User: The target is homeobox protein HD-3 from Encephalitozoon cuniculi.

Target sequence: MSRKESKAPRTRMTAGQTRVLMSFFKDNPFPSTTAREKLSKVLGVGPRTVQIWFQNQRQKARGQAKVSDREEGPRACTGSECLGKLCILACAAISRMEEEAAWNLGH

Starting antibody Fv: VH: QVQLVQSGAEVKKPGASVKVSCKGSGYDFTKYFIHWVRQAPGQRLEWIGEILPLVSYTRYNQKFKGRVTLTVDISASTAYMELSSLRSEDTAVYYCARAGIETWAFDIWGQGTLVTVSS VL: DVVMTQSPLSLPVTPGEPASISCRSSQSLVDSYGIRVLNWYLQKPGQSPQLLIYGISNRASGVPDRFSGSGSGTDFTLKISRVEAEDVGVYYCMQYSVDSATFGQGTKVEIK

Folding the sequences together gives this model.
């Protein structure tokens, strides 16, 4: 299923908002939930928009660094049956921890 | 009216520290950067660093890294710059200025604080 | 490190005549993290600096239309179409980016 079947509105950051986010990203590529909420308040955008921006920016930086695809958050939970909501949430948390560790080693 | 009011002049000896305050009024203090800029006698303006109050994000000119600390007291709408291990070369007027997120331009400046470092 | 170089450093002017100040950066205003901002400030005698132009060409609030900014790449210009006595002071260009913030040396404008 491909192609962005969703027509959800896309909120585009202004140049000024992007400069703030880039400044923060340089030293804080994995902001806490509290940091994202404060950024959301300062920038006048939703916290999920901030979260997605950081996720996308990390993927962009990772592609430019030519990291091994082996080190991409291993298929935690995908190599085995990850059933139930709690298991899915635990796998996502583990993947985020692994992503941050890999970032720190490569940066 | 929008303004930034700084603390008064200071005289310090080499090796001491100084802490300059910058109180904002007339605007939402949490929505703007506060920058610090200095000007030694006869010299150009020199950027020291910035703080974004609500997020507590700071960035420093590498020249001052390790000697400067920027902080804020949001409830008092006041920013602080502390410079340690003072030298005679740190004698300057120290300015605070705010910058909007959309312009990244210093549109309001404090009146300046003279810091004199002498034996 | 980005170096901003202004010329001239001293600019004696006659009221009513045009003036032009050049600012050159050692690096383009586009960097690996995004766009640098190029601003102009005026410091009148005995005063704090004040914003004149932001983002190369935008006049700040309250700045007369005799002031204009232009440029691209590494070369930027501030022009005053008709200098007035109150325009004396030191003019600074400044770049500001996610990596750094740097002022030029200043251009002292004075009435001759």
């Amino acid at each position: 299923m491909s192609r962005k079947e969703s027509k959800a509105p896309r909120t585009r950051m202004t140049a000024g908002q992007t400069r703030v986010l880039m400044s923060f990203f340089k030293d804080n590529p994995f902001p806490s939930t509290t940091a994202r909420e404060k950024l959301s308040k300062v920038l006048g955008v939703g916290p999920r928009t901030v979260q997605i921006w950081f996720q996308n920016q990390r993927q962009k930086a990772r592609g430019q660094a030519k990291v091994s695809d082996r080190e991409e958050g291993p298929r935690a939970c995908t190599g085995s049956e990850c059933l139930g909501k709690l298991c899915i949430l635990a796998c996502a948390a583990i993947s985020r921890m692994e992503e941050e560790a890999a970032w720190n080693l490569g940066h | 009216q929008v303004q930034l009011v700084q603390s008064g002049a200071e005289v310090k000896k080499p090796g001491a520290s100084v802490k300059v305050s910058c109180k904002g009024s007339g605007y939402d203090f949490t929505k703007y950067f506060i920058h610090w800029v200095r000007q030694a006698p006869g010299q150009r303006l020199e950027w020291i660093g910035e703080i974004l109050p609500l997020v507590s994000y700071t960035r420093y000119n590498q020249k001052f890294k390790g000697r400067v600390t920027l902080t804020v007291d949001i409830s008092a709408s006041t920013a602080y710059m502390e410079l340690s291990s003072l030298r005679s070369e740190d004698t300057a007027v120290y300015y605070c200025a705010r910058a909007g997120i959309e312009t990244w331009a210093f549109d309001i400046w404090g009146q300046g604080t003279l810091v004199t470092v002498s034996s | 490190d980005v170096v901003m170089t202004q010329s001239p450093l001293s600019l004696p002017v006659t009221p009513g005549e045009p003036a032009s100040i050049s600012c050159r950066s050692s690096q383009s205003l586009v960097d690996s993290y995004g766009i640098r901002v190029l601003n102009w400030y005026l410091q009148k005698p005995g005063q704090s600096p004040q914003l004149l132009i932001y983002g190369i060409s935008n006049r700040a609030s309250g700045v007369p239309d005799r002031f204009s900014g232009s440029g691209s790449g590494t070369d930027f210009t501030l022009k005053i179409s008709r200098v007035e006595a109150e325009d004396v002071g030191v003019y600074y260009c400044m770049q500001y980016s996610v990596d750094s913030a740097t002022f030029g040396q200043g251009t002292k404008v004075e009435i001759k």

Reply: The structures and binding effects described here may be plausible, but all are computed rather than measured.

User: Numbering each chain sequentially, with H: and L: for the heavy and light chains and no prefix for the target, what does H:K31I + H:F33Y do?

Reply: Predicted binding is weaker, so the starting antibody remains the working design. In its CDR-H1, H:K31 grazes K41 and V42, while H:F33 rests on V20. The mutant cannot be placed reliably on the target, so its contacts do not reveal which change is responsible.

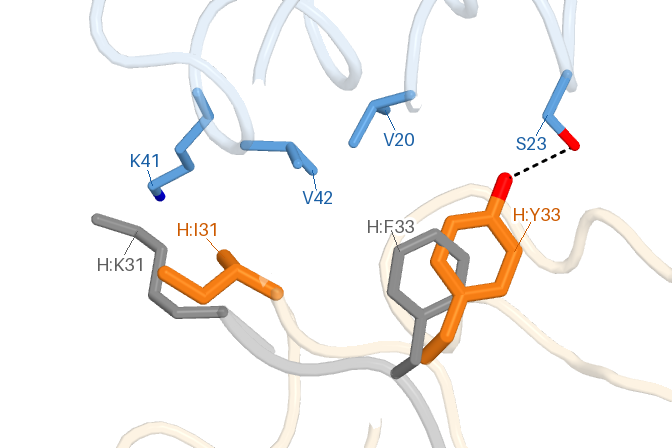
H:K31I + H:F33Y near V20, K41 and V42, with old side chains gray, new ones orange and target residues blue. Dashes in these pictures mark polar contacts in a single prediction; the discussion ignores those that don't recur across predictions.

User: What about H:L54T + H:I101F?

Reply: Predicted affinity is far lower. H:L54 in CDR-H2 lies against K38, K41 and V42, and H:I101 in CDR-H3 meets the nonpolar cluster of V20, V42 and L43. Threonine offers less hydrocarbon surface and phenylalanine may crowd the cluster, but there is no dependable mutant structure to confirm either idea.

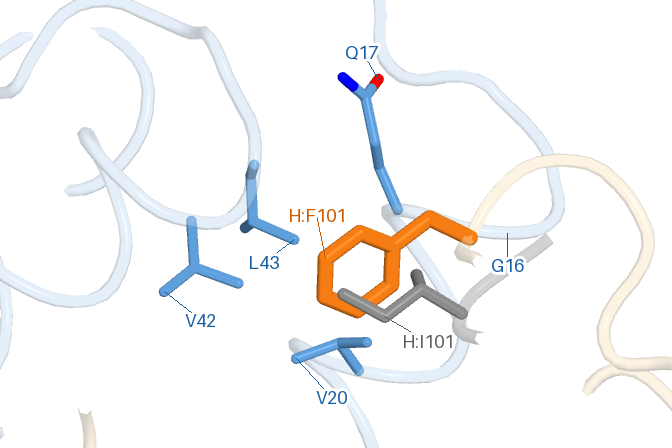
H:I101F beside V20, V42 and L43.

User: And H:K31W + L:D99W?

Reply: This mutant comes out far behind in the prediction, with its position unresolved. Tryptophan cannot reproduce the salt bridge from L:D99 in CDR-L3 to K26. The other tryptophan adds bulk where H:K31 only skims the target, and either change could contribute.

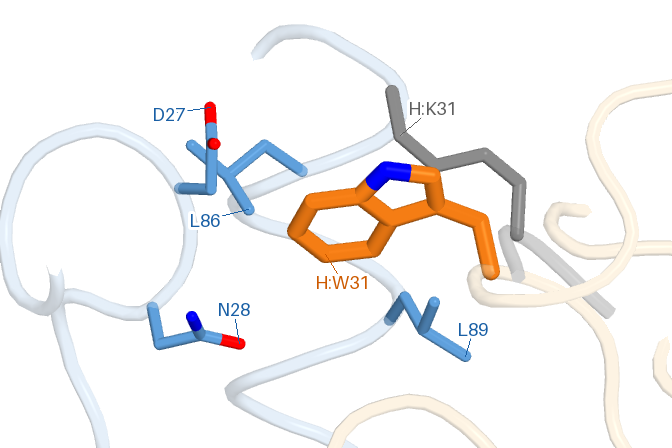
H:K31W with D27, N28, L86 and L89, the old binder overlaid on the new pose.

User: How does H:V55P + L:V98I fare?

Reply: It is expected to reduce affinity. H:V55 normally nestles against F24, K38 and L39, and L:V98 against M22 and S23. Proline restricts the backbone and might distort CDR-H2, but the mutant's geometry is too uncertain to separate that from the effect of isoleucine.

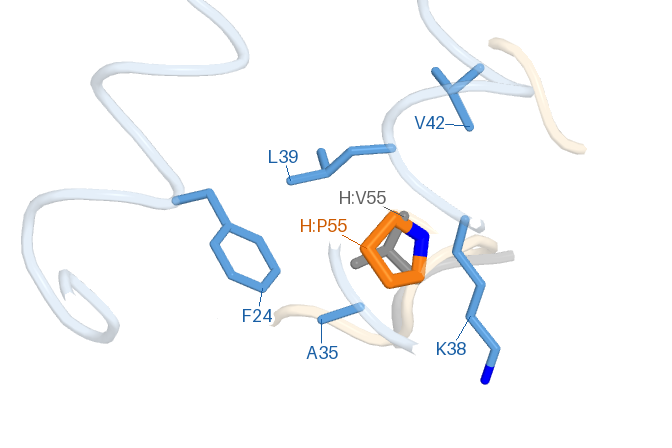
H:V55P among F24, K38 and L39.

User: What happens with H:T30M + H:V55E?

Reply: Predicted affinity is about the same, and neither change is kept. The antibody sits differently: H:E55 lies on V20 and V42 instead of F24, K38 and L39, while H:M30 loses threonine's faint touch on V42. A level result therefore does not show that valine's original site accepts a charge.

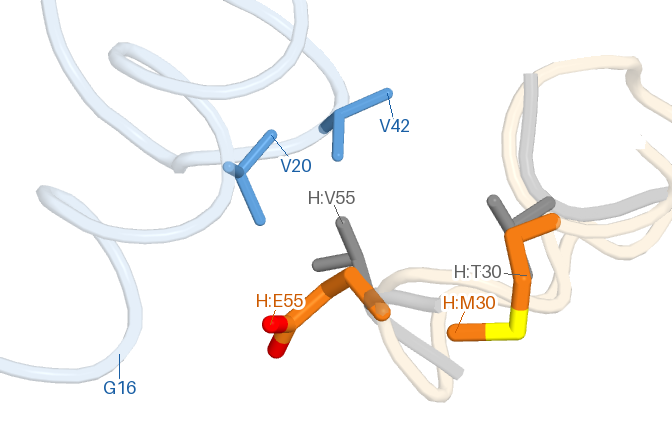
H:T30M + H:V55E with G16, V20 and V42, the old binder overlaid on the new pose.

User: What does H:I101L + H:E102W give?

Reply: Much weaker predicted binding, with no trustworthy placement. In the working design, H:E102 touches and hydrogen-bonds to T14, and its backbone bonds to R19. Tryptophan removes the side-chain acceptor, while leucine moves the branch point of the residue facing V20, V42 and L43. Together they may spoil the fit of CDR-H3.

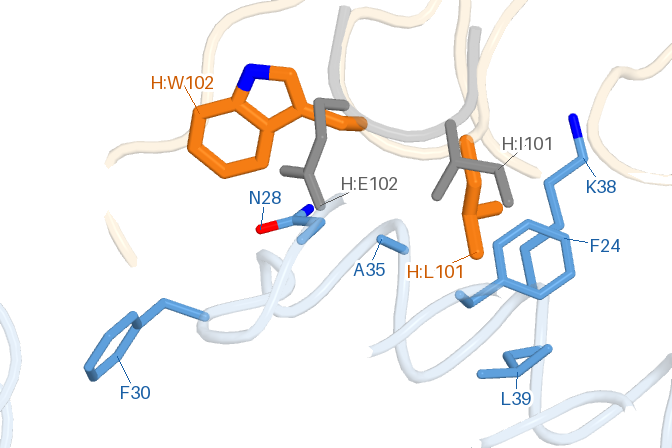
H:I101L + H:E102W with F24, F30 and L39, the old binder overlaid on the new pose.

User: And H:E102N + L:V98E?

Reply: The pair comes out behind in the prediction. H:N102 keeps the T14 contacts but loses the backbone bond to R19. L:E98 leaves M22 and S23 and only brushes R19, perhaps because a charge suits that spot poorly. H:V55 and H:Y57 also lose F24, and new contacts with V20 and K41 apparently do not compensate.

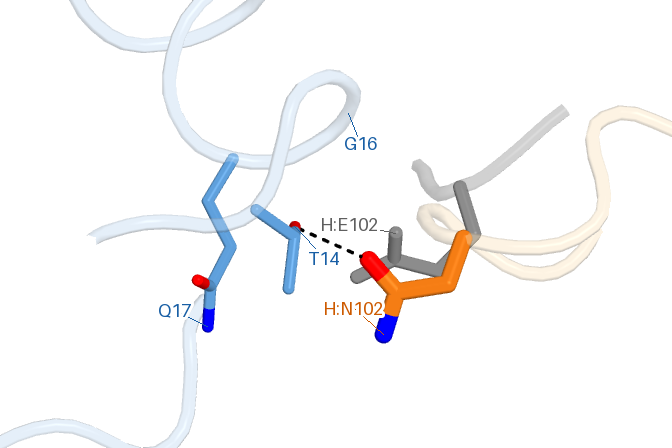
H:E102N beside T14, G16 and Q17.

User: What about H:T30R + H:T103Q?

Reply: Predicted binding is essentially unchanged. Both positions are peripheral: H:R30 grazes V42 as threonine does, and H:Q103 gives up only a marginal touch on R19. Elsewhere, a new salt bridge from L:D31 to R19 may offset lost packing on T14, V20 and L43.

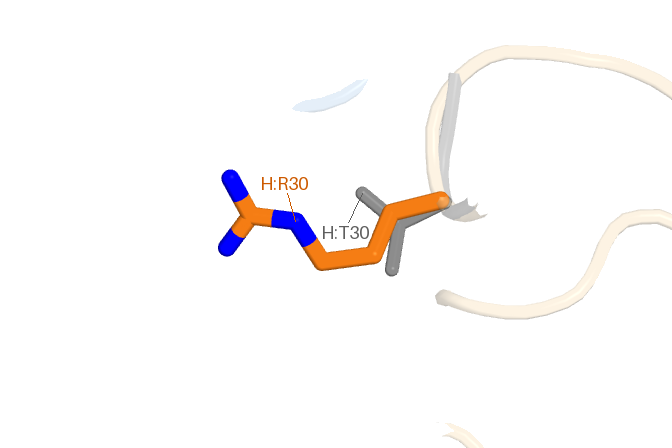
H:T30R, with no target residue near enough to draw.

User: How about H:T30M + H:I101V + H:E102S + L:I35E?

Reply: Predicted affinity is lower. Valine has less surface for the V20 cluster, and serine has less reach toward T14. H:T30 and L:I35 start with only glancing contacts, so the shortened CDR-H3 side chains are plausible causes, although no reliable arrangement emerges to check this.

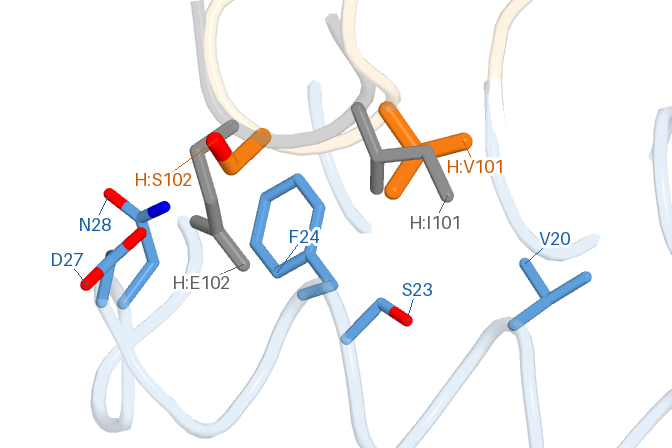
H:I101V + H:E102S with V20, S23 and F24, the old binder overlaid on the new pose.

User: What does L:Y33D + L:R36P do?

Reply: It comes out level in the prediction and is not carried forward. In CDR-L1, the packing of L:Y33 on M22 gives way to a salt bridge from L:D33 to R19. L:P36 just reaches R19, where L:R36 has no lasting contact. Charge pairing may roughly repay the lost packing.

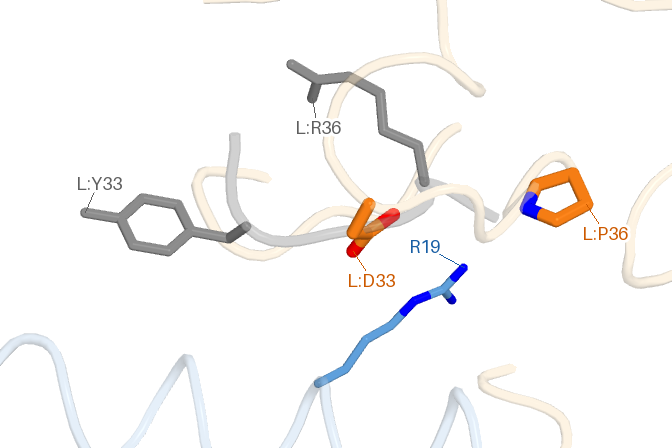
L:Y33D + L:R36P around R19, the old binder overlaid on the new pose.

User: And H:I101Y + L:V37W?

Reply: These changes are expected to reduce affinity. Large rings replace compact side chains that already meet the target, H:I101 at the V20 cluster and L:V37 at R19. Crowding is a reasonable guess, but how this mutant sits remains unclear.

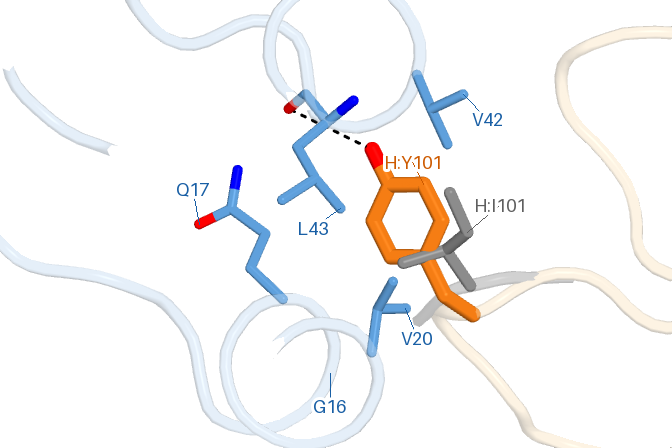
H:I101Y near V20, V42 and L43.

User: What happens with H:T30Y + H:E102Q + H:W104E + L:I35E?

Reply: Predicted binding is weaker. H:Y30 reaches K41, H:Q102 retains T14, H:E104 forms a salt bridge with R19, and the backbone of L:E35 bonds to R19. However, the packing of H:W104 on V20 disappears, as do the H:E102 backbone bond to R19 and the H:V55 contact with F24. The new polar contacts may not make up for that buried surface.

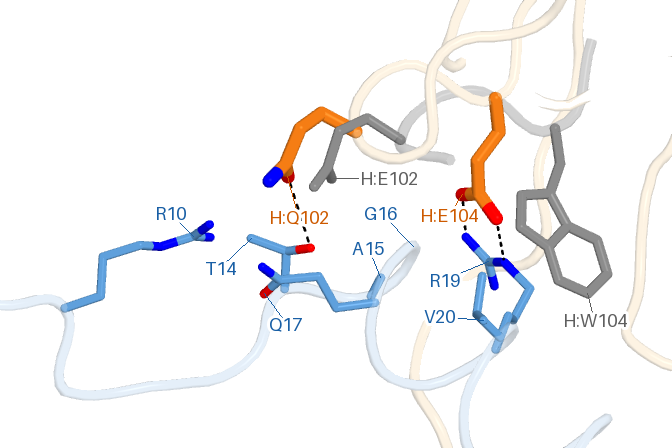
H:E102Q + H:W104E with T14, G16, R19 and V20.

User: How does H:F33L + L:D99Q compare?

Reply: Predicted affinity holds about steady, so the working design is still the starting one. H:L33 loses the V20 contact and L:Q99 loses the K26 salt bridge. Those contacts may be dispensable, or new hydrogen bonds from H:Y57 to S23 and L:Y33 to Q64 may compensate.

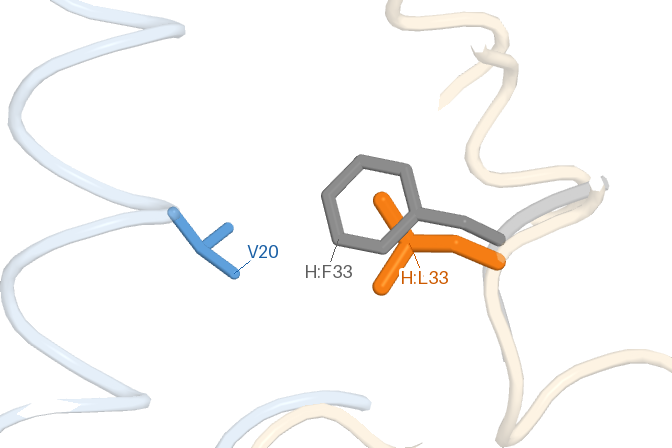
H:F33L next to V20.

User: What about H:Y57H + L:V98I?

Reply: This mutant comes out far ahead in the prediction and becomes the working design. In CDR-H2, H:H57 preserves tyrosine's packing on S23 and F24 and its bond to the S23 backbone, then adds a bond to the S23 side chain. Its smaller ring, whose nitrogens can donate or accept hydrogen bonds, may suit this partly polar spot. L:I98 meets M22 and S23 just as valine does, so histidine is the likelier contributor, though it is not tested alone.

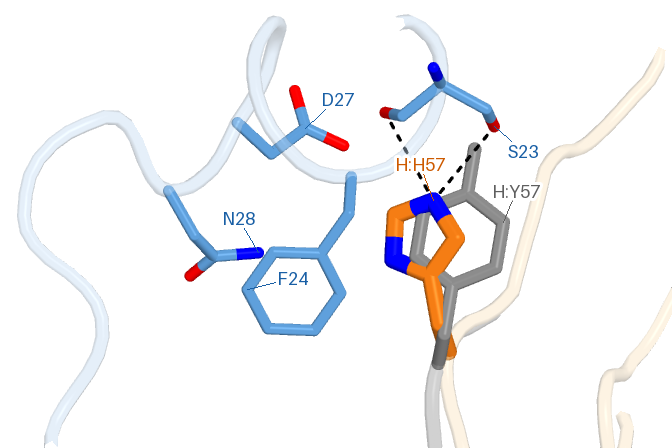
H:Y57H beside S23, F24 and D27.

User: From there, what does H:T103E + L:Y33N + L:I35L + L:I98V do?

Reply: Predicted binding is about as strong, and the working design stays. Neither H:E103 nor L:N33 engages the target steadily, and their predecessors make little or no contact. L:L35 keeps R19 but loses M22, while L:V98 adds R19 and K26 to M22 and S23. This suggests that L:I98 is not essential to the earlier gain.

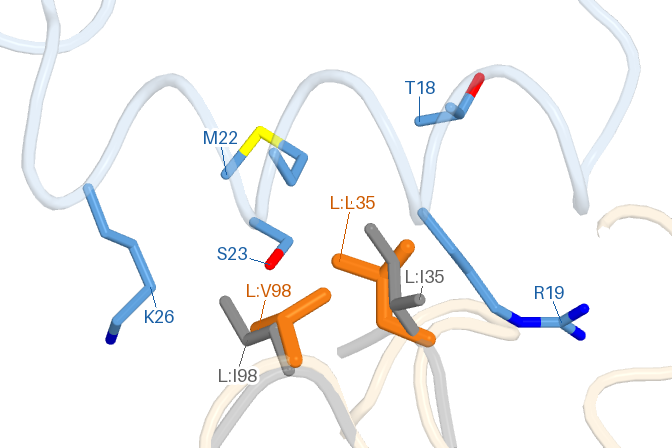
L:I35L + L:I98V with R19, M22, S23 and K26.

User: And H:K31Y + L:I35V?

Reply: The prediction is roughly a tie, so neither is adopted. H:Y31 exchanges lysine's hydrogen bond to the K41 backbone for packing on V42. The shorter L:V35 holds R19 but no longer reaches M22. With small shifts elsewhere, gains and losses seem to cancel.

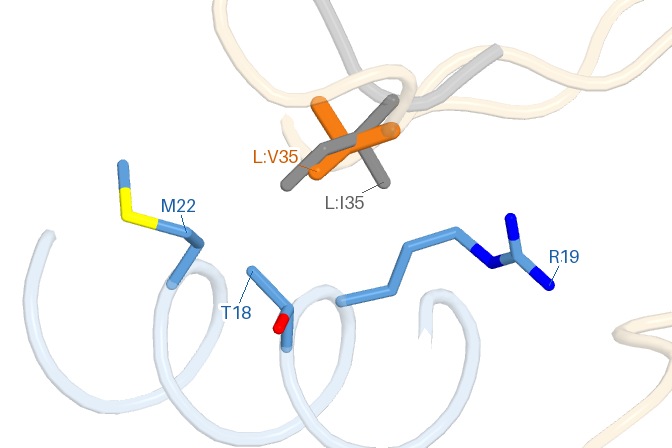
L:I35V near T18, R19 and M22.

User: What does H:F33Y + L:I98V give?

Reply: Predicted affinity is higher, and both changes enter the working design. H:Y33 keeps a ring on V20, while the restored L:V98 touches R19 rather than M22 and S23. Elsewhere, H:H57 moves its hydrogen bonding from S23 to D27, and H:R59 gains a bond to the S23 backbone and a salt bridge with D27. That network may explain the gain, but neither change can take sole credit. H:F33Y also appears in the losing pair with H:K31I, so its context probably matters.

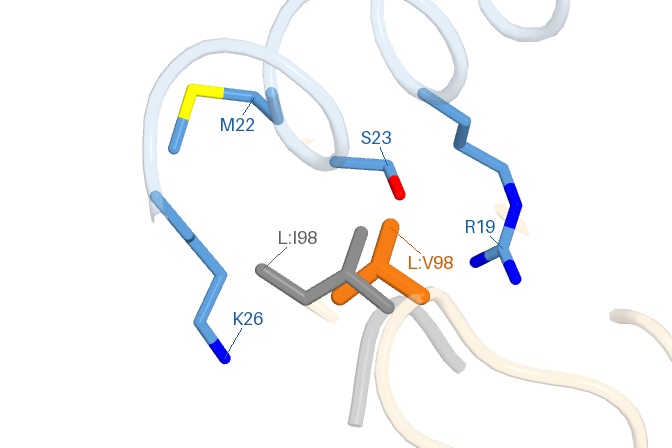
L:I98V with R19, M22, S23 and K26.

User: How about H:T30R + H:E102Y?

Reply: Predicted binding is probably weaker, and the pair is set aside. H:R30, like threonine, only skims V42. H:Y102 lies against T14 and Q17 but lacks glutamate's hydrogen bond to T14, and H:K31 loses its bond to the K41 backbone. These losses may outweigh new contacts with G16, R19 and M22.

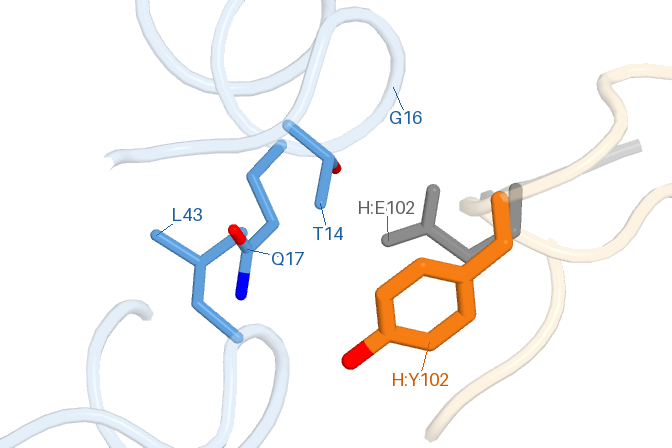
H:E102Y beside T14, G16 and Q17.

User: And L:Y33D + L:I35L + L:R36T + L:Y96R?

Reply: The set is expected to enhance affinity slightly and joins the working design. L:D33 keeps T18, gives up M22 and forms a salt bridge with R19. L:L35 retains A15 and R19 and adds a bond from its backbone to R19. L:R96 also bonds to R19 through its backbone, where tyrosine only grazes it, and H:W104 gains a bond to the G16 backbone. L:T36, like the arginine it replaces, has no stable contact. Surrounding the positive R19 with oxygen atoms plausibly helps, though no single change is isolated.

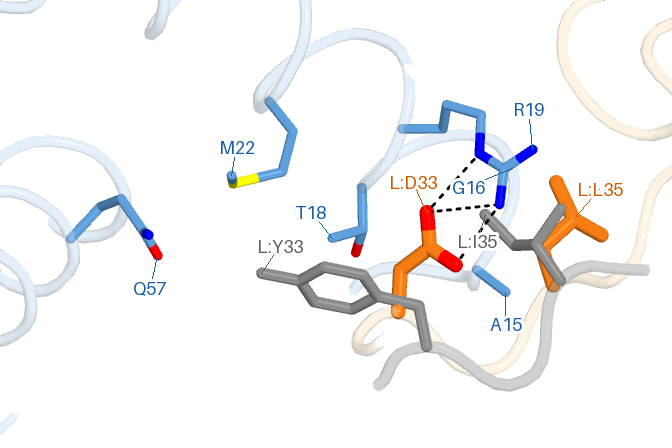
L:Y33D + L:I35L with A15, T18, R19 and M22.

User: Which design is best overall?

Reply: The current working design, whose predicted binding is far stronger than the start's and whose interface is modelled with confidence. It carries H:F33Y + H:Y57H + L:Y33D + L:I35L + L:R36T + L:Y96R.

Its sequence: VH: QVQLVQSGAEVKKPGASVKVSCKGSGYDFTKYYIHWVRQAPGQRLEWIGEILPLVSHTRYNQKFKGRVTLTVDISASTAYMELSSLRSEDTAVYYCARAGIETWAFDIWGQGTLVTVSS VL: DVVMTQSPLSLPVTPGEPASISCRSSQSLVDSDGLTVLNWYLQKPGQSPQLLIYGISNRASGVPDRFSGSGSGTDFTLKISRVEAEDVGVYYCMQRSVDSATFGQGTKVEIK

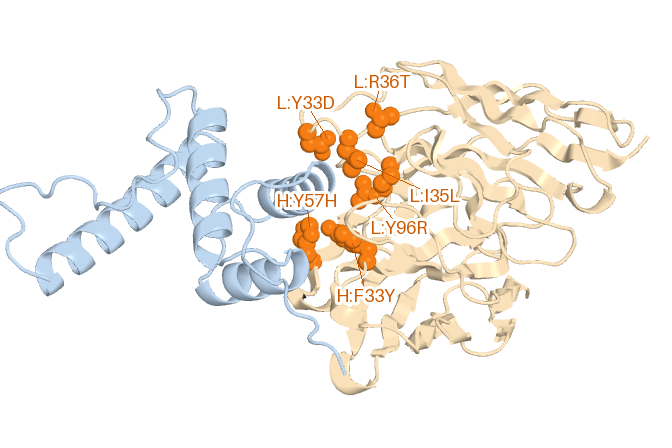
The whole complex, with the target pale blue, the binder pale orange and side chains that differ from the start as orange spheres.

User: What does this target want from a binder?

Reply: The predictions favor compact nonpolar side chains over the patch formed by V20, F24, L39, V42 and L43. H:L52, H:L54, H:V55 and H:I101 supply them, with the aromatic H:Y33 and H:W104 also covering V20.

Around that patch, they favor matched polar partners. H:H57 and H:R59 bring hydrogen bonding and positive charge to S23 and D27, and H:E102 offers an acceptor to T14. R19 takes the carboxylates of L:D31 and L:D33, plus backbone bonds from L:L35 and L:R96. The small, nonpolar L:V98 suits M22 and S23, while the salt bridge from L:D99 to K26 appears more negotiable.

The predictions argue against replacing H:I101 or H:E102: every such mutant falls behind, one only probably, though each carries other changes too. With the same caveat, avoid threonine for H:L54, proline for H:V55, glutamate for H:W104 or L:V98, and tryptophan for H:K31, L:V37 or L:D99. Overall, they favor preserving the nonpolar fit while refining the polar contacts at R19, S23 and D27.